# Mutations in a nanobody designed against a DinB superfamily protein

The target, a DinB superfamily protein from the Bacteroidota/Chlorobiota group: MCSETEGKPIKLTKKGLIVNTPLIAQFDLHHRLYNNVLEDFTDEETNRRLHEDTKMNHVKYLAGHILNSQYGIAQLANASSVEPKWNDLFAGAGQSEAKDNFDYPSIDIIKDEWNTIHNPIRNKLETLTPDFLSNTPPAPMDEFAESRGELWAFLNHHIAYHIGQIGILRRGFGKAPMSFE

The starting nanobody (VHH): EVQLVESGGGVVQPGRSLRLSCAASGFAIKYGNMHWVRQAPGKGLEWIGNINFEGKTNYNPSLKSLVTISRDDSTNTLYLQMNSLRAEDTAIYYCARALNYYFFGVPLASYLAYWGKGTLVTVSS

In silico complex, binder last:
Amino acid sequence: MCSETEGKPIKLTKKGLIVNTPLIAQFDLHHRLYNNVLEDFTDEETNRRLHEDTKMNHVKYLAGHILNSQYGIAQLANASSVEPKWNDLFAGAGQSEAKDNFDYPSIDIIKDEWNTIHNPIRNKLETLTPDFLSNTPPAPMDEFAESRGELWAFLNHHIAYHIGQIGILRRGFGKAPMSFE
Amino acid sequence: EVQLVESGGGVVQPGRSLRLSCAASGFAIKYGNMHWVRQAPGKGLEWIGNINFEGKTNYNPSLKSLVTISRDDSTNTLYLQMNSLRAEDTAIYYCARALNYYFFGVPLASYLAYWGKGTLVTVSS
Repeated sequence: MCSETEGKPIKLTKKGLIVNTPLIAQFDLHHRLYNNVLEDFTDEETNRRLHEDTKMNHVKYLAGHILNSQYGIAQLANASSVEPKWNDLFAGAGQSEAKDNFDYPSIDIIKDEWNTIHNPIRNKLETLTPDFLSNTPPAPMDEFAESRGELWAFLNHHIAYHIGQIGILRRGFGKAPMSFE
Repeated sequence: EVQLVESGGGVVQPGRSLRLSCAASGFAIKYGNMHWVRQAPGKGLEWIGNINFEGKTNYNPSLKSLVTISRDDSTNTLYLQMNSLRAEDTAIYYCARALNYYFFGVPLASYLAYWGKGTLVTVSS
């Protein structure tokens, strides 16, 4: 949490406008990179731990967990036509939230949901004004950022972070590096 | 399309048991957080309990000794077993599916997004 210095918190409105264009660019990039990083995984491989001893999250869990962040972007944008499907399955913040021998949705079904929700969310994101993006998110999301625009930037970061984790697992399983195209 | 269809209601004598069913379509029930809710004549909604994706159940404390929630993943069906029925258990019984929202492990919102039409249970001698 931000520590208050000089007496009072300073609202970000004194900074430049929060505009949607660069955040949409990240959103579009993450859409492509999610699909790219998951290339050439079989469903069985996505449930496999890289190392049994460490209990690191597997690709299946990370893919679903990223999807939860995309639903978060839908929520902050008021994209009400987008309804989460598997939030409980992929919830959590722990270092080893993935389950073994659990009947998760197939990786193809998860990828299909990711691709299906892209355009409805993007259409709403294109309408977001600097004024809307400067508004404080509703509780408890306001604990993570002072504005909807900062929350969106944070969710973009979170998505990129976990795509990077899948990218490392990809290399650990001996697969080609992800495409950035 | 998500659909929920309750069945198994009817007239039953006090002291008897009854099992209600809820047939789900449009999603796999094993991934859902499923609830039973009832509404007695002239009263508000009363939560009975739920079963989550791990199969863990939670019940309204006032009903806990009288009810059991279970599901059958192979038939995509939710069940409510009610025992020792009393006249005050007369109600329309609904099954419902919750939508839960999380942000970095913190619960944001939960609401019962999909409801069946209900099935009437009348406990009468």

Residues are numbered sequentially along each chain, not by an antibody scheme. The site combines a hydrophobic helical patch (target P140, M141, F144, L151, F154 and L155) with a more polar stretch running from target E83 to P105.

In the binder's CDR3, F103, F104, V106 and L108 cover the hydrophobic patch, while N100 and Y102 hydrogen-bond to target D88. Binder Y31 in CDR1 and F53 in CDR2 both lie against target L89, and binder K30 and E54 form salt bridges with target D103 and K99, respectively. All structures and binding effects here are computed rather than measured, and may be mistaken.

## Y102R

With Y102R in CDR3, the variant ranks lower than the starting design, which remains the running best. The tyrosine lies against target N87, D88 and A91 and hydrogen-bonds to D88. Arginine could in principle pair with that aspartate, but the variant has no reliable modelled pose to show what it does.

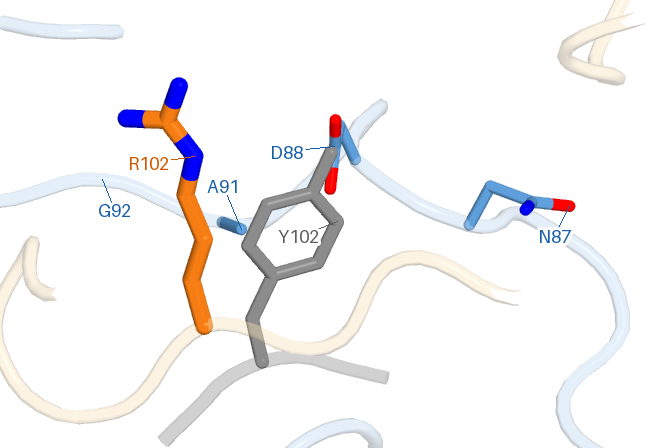
Y102R beside target N87, D88 and A91, with the old side chain gray, the new one orange and target residues blue. Throughout, dashed lines are the polar contacts of just the one model drawn; some don't hold up in repeat predictions, and the text doesn't count them.

## L108T

L108T in CDR3 comes out ahead in the prediction and becomes the running best. Threonine keeps the leucine's contacts with target P140 and M141 and adds a hydrogen bond to target Q75. Binder F103 also gains contact with target M141. A side chain bearing both a methyl and a hydroxyl plausibly suits this border between hydrophobic and polar surface.

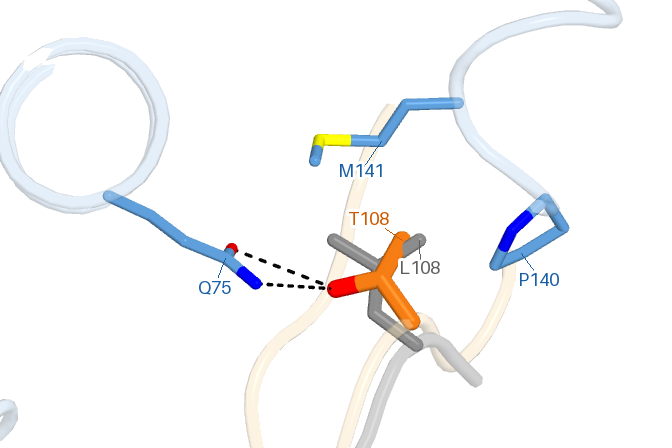
L108T with target Q75, P140 and M141.

## L99R, F103G and G105A

Computed binding goes down sharply with L99R, F103G and G105A, and none is kept. In the running best, binder L99 touches target E83, binder F103 sits among target M141, F144, L151 and L155, and binder G105 only grazes the surface. The variant cannot be placed with confidence. Removing the phenyl ring is a likely cost, though its effect is not isolated.

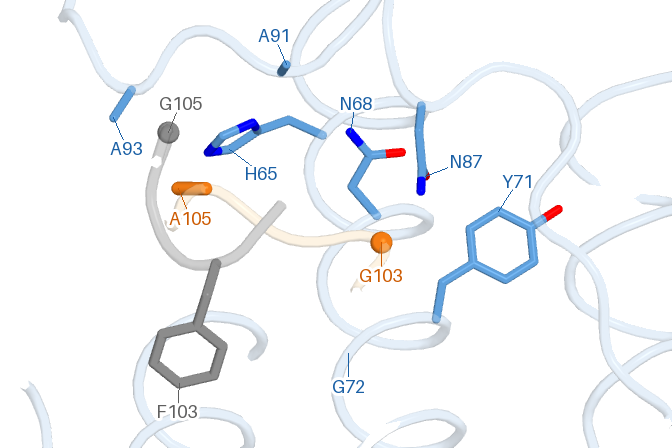
F103G and G105A, laid onto the earlier design's pose, near target Y71, G72, A91 and A93.

## N100Y, Y101F and Y102F

The CDR3 combination N100Y, Y101F and Y102F ranks far lower and is dropped. Beforehand, binder N100 and Y102 both hydrogen-bond to target D88, and binder Y101 rests on target Q75 and P84. The mutations enlarge one side chain and strip hydroxyls from two. Disrupted bonding to the aspartate is a possible cause, but no dependable pose emerges to support it.

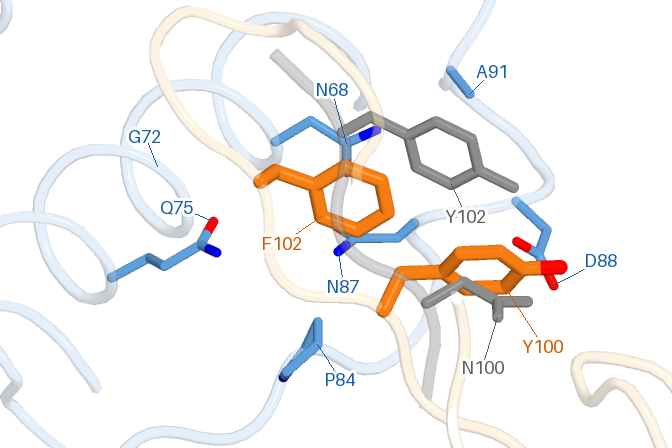
Y102F and N100Y, laid onto the earlier design's pose, near target N87, D88 and A91.

## Y101W

On its own, Y101W comes out behind in the prediction, leaving the L108T design as the running best. The larger ring keeps target Q75 and P84 and also reaches Y71, G72, P140 and M141. Meanwhile, binder L99 shifts from target E83 to P84, and binder Y114 loses its packing against target E83. Fitting the indole may cost its neighbours more than the added surface returns.

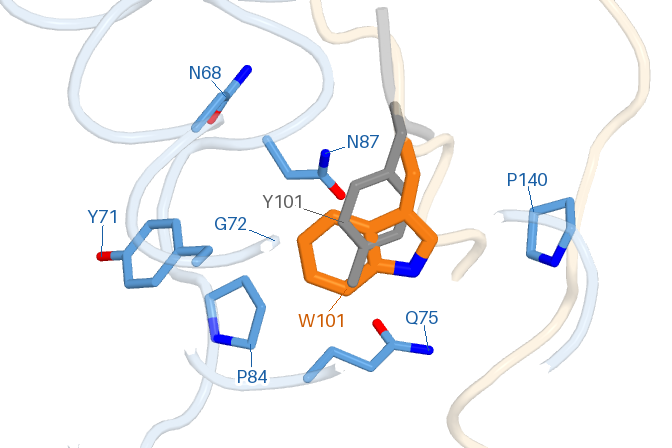
Y101W near target Y71, Q75 and P84, with the old binder laid onto the new pose.

## G32Y, L99I and Y101W

Together, G32Y, L99I and Y101W rank higher, and all three join L108T in the running best. In CDR1, Y32 reaches target W86, where glycine has no lasting contact. Binder I99 touches target P84 as well as E83, and binder W101 adds target Y71 to the tyrosine's contacts. Binder R97 gains a salt bridge with target E83 and binder V106 reaches target P140, while binder F53 loses target F102.

Since Y101W alone ranks lower, the gain appears to depend on one or both of its companions, perhaps because they let the indole fit while target E83 stays engaged.

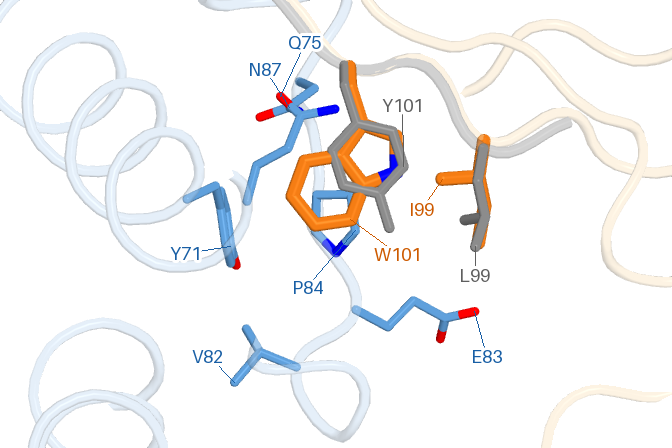
Y101W and L99I with target Y71, Q75, E83 and P84.

## Y102I

Y102I ranks far below the new running best and is not retained. Isoleucine still touches target N87, D88 and A91, and its backbone bonds to N87, but the tyrosine's hydrogen bond to D88 and contact with target Q95 disappear. Backbone bonds from binder N100 to target N87 and from binder G105 to target A91 are also lost. The tyrosine therefore seems both to engage the aspartate and to support the surrounding loop.

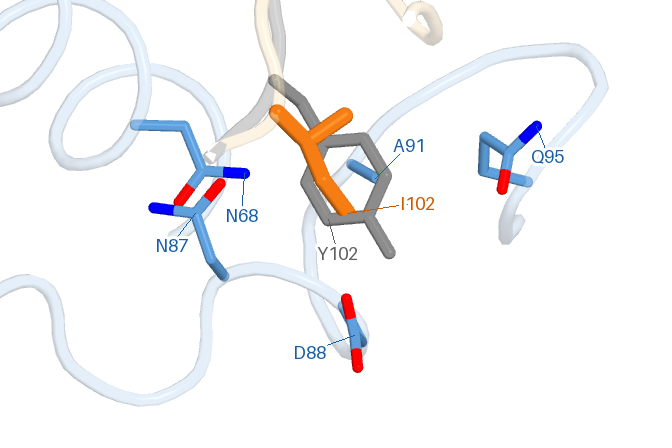
Y102I with target N87, D88, A91 and Q95.

## E54D, W101N and F104I

The variant carrying E54D, W101N and F104I comes out far behind in the prediction and is set aside. Binder D54 loses the glutamate's salt bridge to target K99. Binder N101 gives up target Y71, Q75 and P84, and binder I104 gives up target F144, F154 and H158. All three smaller side chains apparently lack the reach, though their individual costs are unknown.

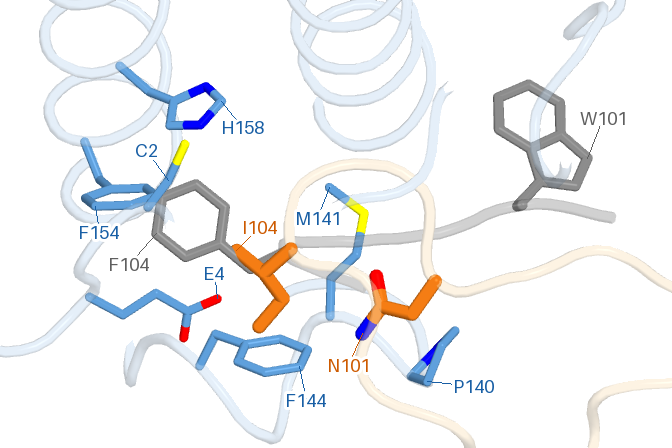
F104I and W101N, with target P140, M141, F144, F154 and H158.

## F53T

Computed binding is essentially unchanged by F53T in CDR2, and the running best keeps F53. Threonine touches target D88 and L89 just as phenylalanine does, suggesting that the ring is dispensable. Other contacts are traded: binder N33 gains a hydrogen bond to target D88, for example, while binder G105 loses its bond to target A91.

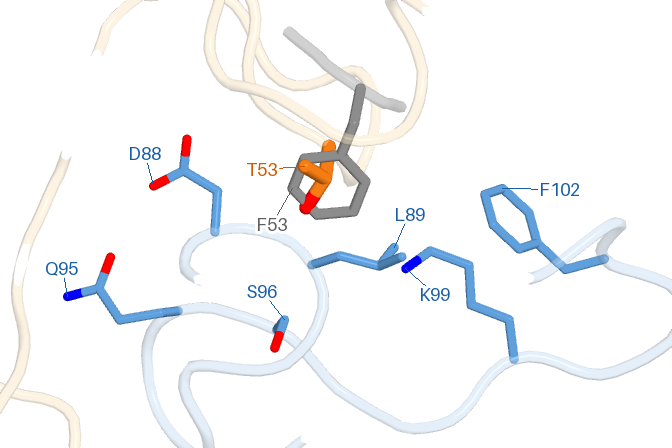
F53T with target D88, L89, K99 and F102.

## E54Q, R97Y and F104Y

With E54Q, R97Y and F104Y, computed binding goes down steeply, so the running best stands. Neutral binder Q54 and Y97 only brush target K99 and E83, respectively, where the charged originals form salt bridges. Binder Y104 retains target F154 and H158 but loses F144. The missing charge pairs and the hydroxyl on a hydrophobic patch could each contribute.

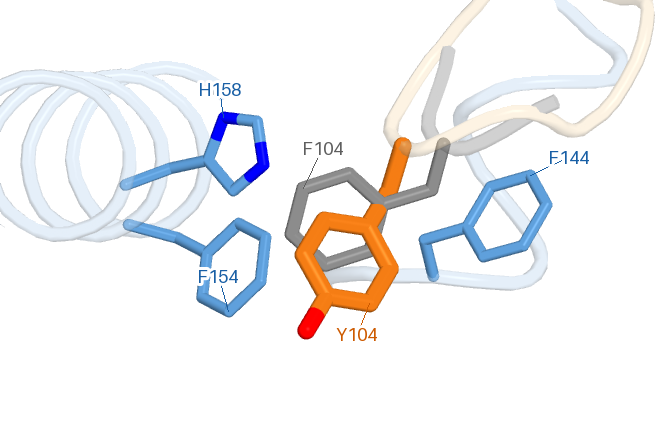
F104Y with target F144, F154 and H158.

## Y31I, N100F and A113K

Combining Y31I, N100F and A113K gives a variant that ranks far lower and is discarded. In the running best, binder Y31 lies among target W86, L89 and D103 to P105, binder N100 hydrogen-bonds to target N87 and D88, and binder A113 has no persistent contact. Two well-connected positions change at once, but the new pose is too uncertain to locate the cause.

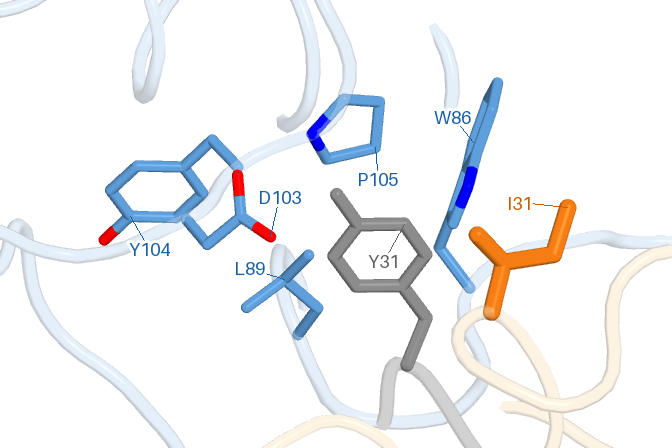
Y31I with target W86, L89, D103, Y104 and P105.

## F53V, F103H and P107G

F53V, F103H and P107G come out behind in the prediction and are not carried forward. Binder V53 preserves the contacts with target D88 and L89, and binder P107 has little contact to lose. Binder H103 keeps target M141 and F144 but loses G72, L151, F154 and L155. The smaller, more polar ring is the likeliest cause, although glycine could also loosen the loop.

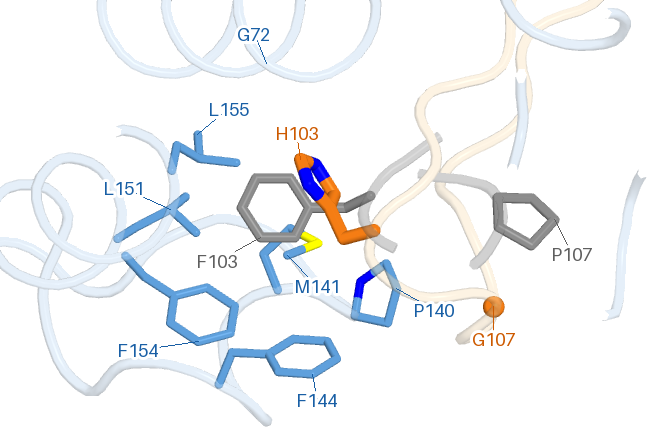
F103H and P107G with target M141, F144, L151, F154 and L155.

## Y31M

Computed binding goes down with Y31M in CDR1, so the tyrosine stays. Methionine still covers target W86, L89, Y104 and P105, but it neither touches target D103 nor hydrogen-bonds to its backbone. Hydrophobic packing alone appears to replace only part of what tyrosine offers here.

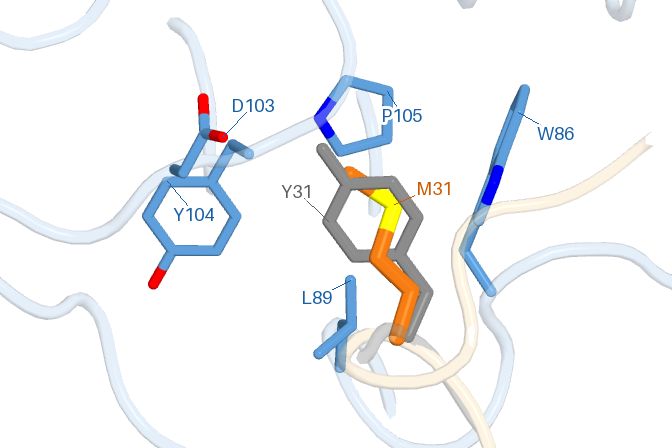
Y31M with target W86, L89, D103, Y104 and P105.

## G105L

The CDR3 mutation G105L ranks lower and is not adopted. Leucine touches target G92 and keeps the backbone hydrogen bond to target Q95, but loses the glycine's backbone-to-backbone bond with target A91. Binder F104, V106 and T108 lose contact with target F144, P140 and M141, respectively. Glycine probably lets the loop lie close to the surface in a way that a bulky side chain prevents.

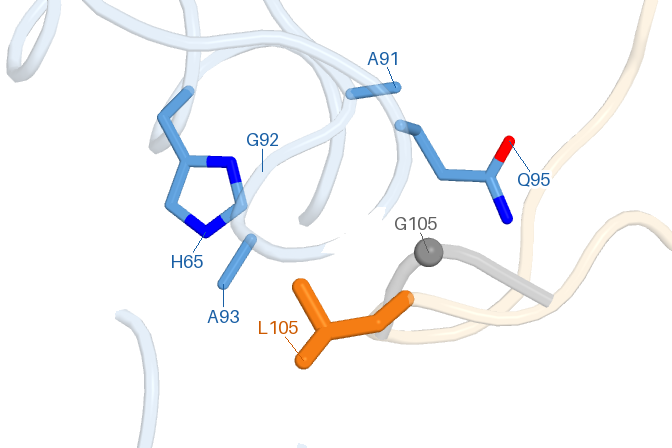
G105L with target A91, G92, A93 and Q95.

## A28P, N100S and V106K

The prediction puts A28P, N100S and V106K far behind the running best. Binder position 28 makes no stable contact in either form. Binder S100 keeps the backbone bond to target N87 but loses the asparagine's packing and hydrogen bond with target D88, which now bonds to binder N33. Binder K106 exchanges contact with target F144 for a salt bridge to target E143. The new polar contacts seem not to make up for the losses, though no single mutation can be blamed.

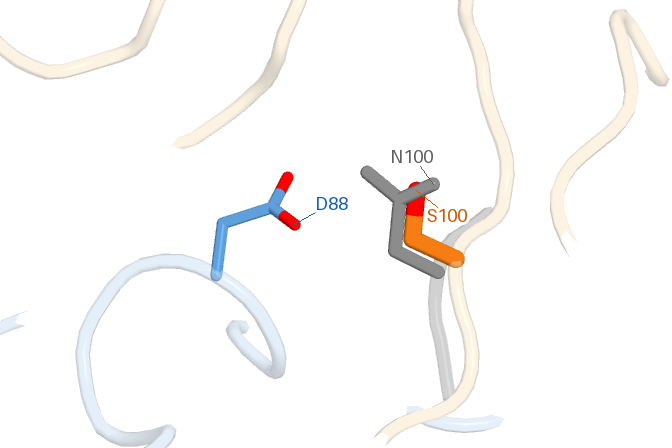
N100S with target D88.

## The resulting design

The overall best design carries G32Y, L99I, Y101W and L108T. It ranks far higher than the start, and its interface is predicted with moderate confidence.

Its sequence: EVQLVESGGGVVQPGRSLRLSCAASGFAIKYYNMHWVRQAPGKGLEWIGNINFEGKTNYNPSLKSLVTISRDDSTNTLYLQMNSLRAEDTAIYYCARAINWYFFGVPTASYLAYWGKGTLVTVSS

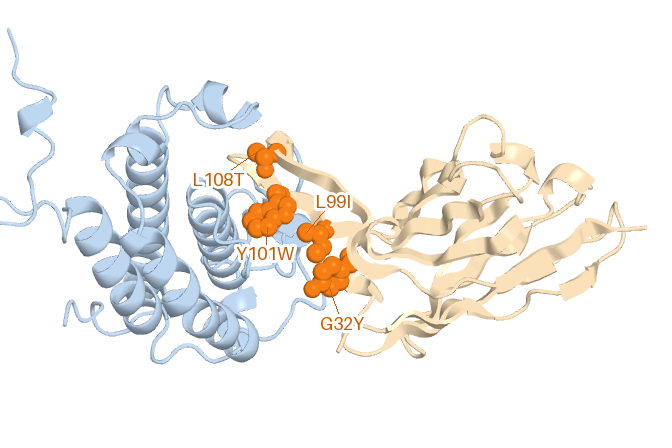
The final complex, with the target pale blue, the binder pale orange and side chains that differ from the start as orange spheres.

## What the predictions favor

CDR3 carries most of the modelled interface. Single mutations favor tyrosine at binder position 102, bonded to target D88; glycine at 105, against the target backbone; and threonine at 108, on the rim of the hydrophobic patch. In CDR1, they favor tyrosine at 31 for packing combined with a hydrogen bond. Binder position 53 accepts threonine about as well as phenylalanine.

Evidence from combined mutations is less direct. It favors phenylalanines at binder 103 and 104 and valine at 106 on the hydrophobic patch, asparagine at 100, and binder E54 and R97 opposite target K99 and E83. Binder W101 comes out ahead only in the company of Y32 and I99.

The predictions disfavor variants that shrink or add polarity to the rings on the hydrophobic patch, remove the salt bridges, give up the CDR3 hydrogen bonds to target D88, or add bulk that costs neighbouring residues their contacts.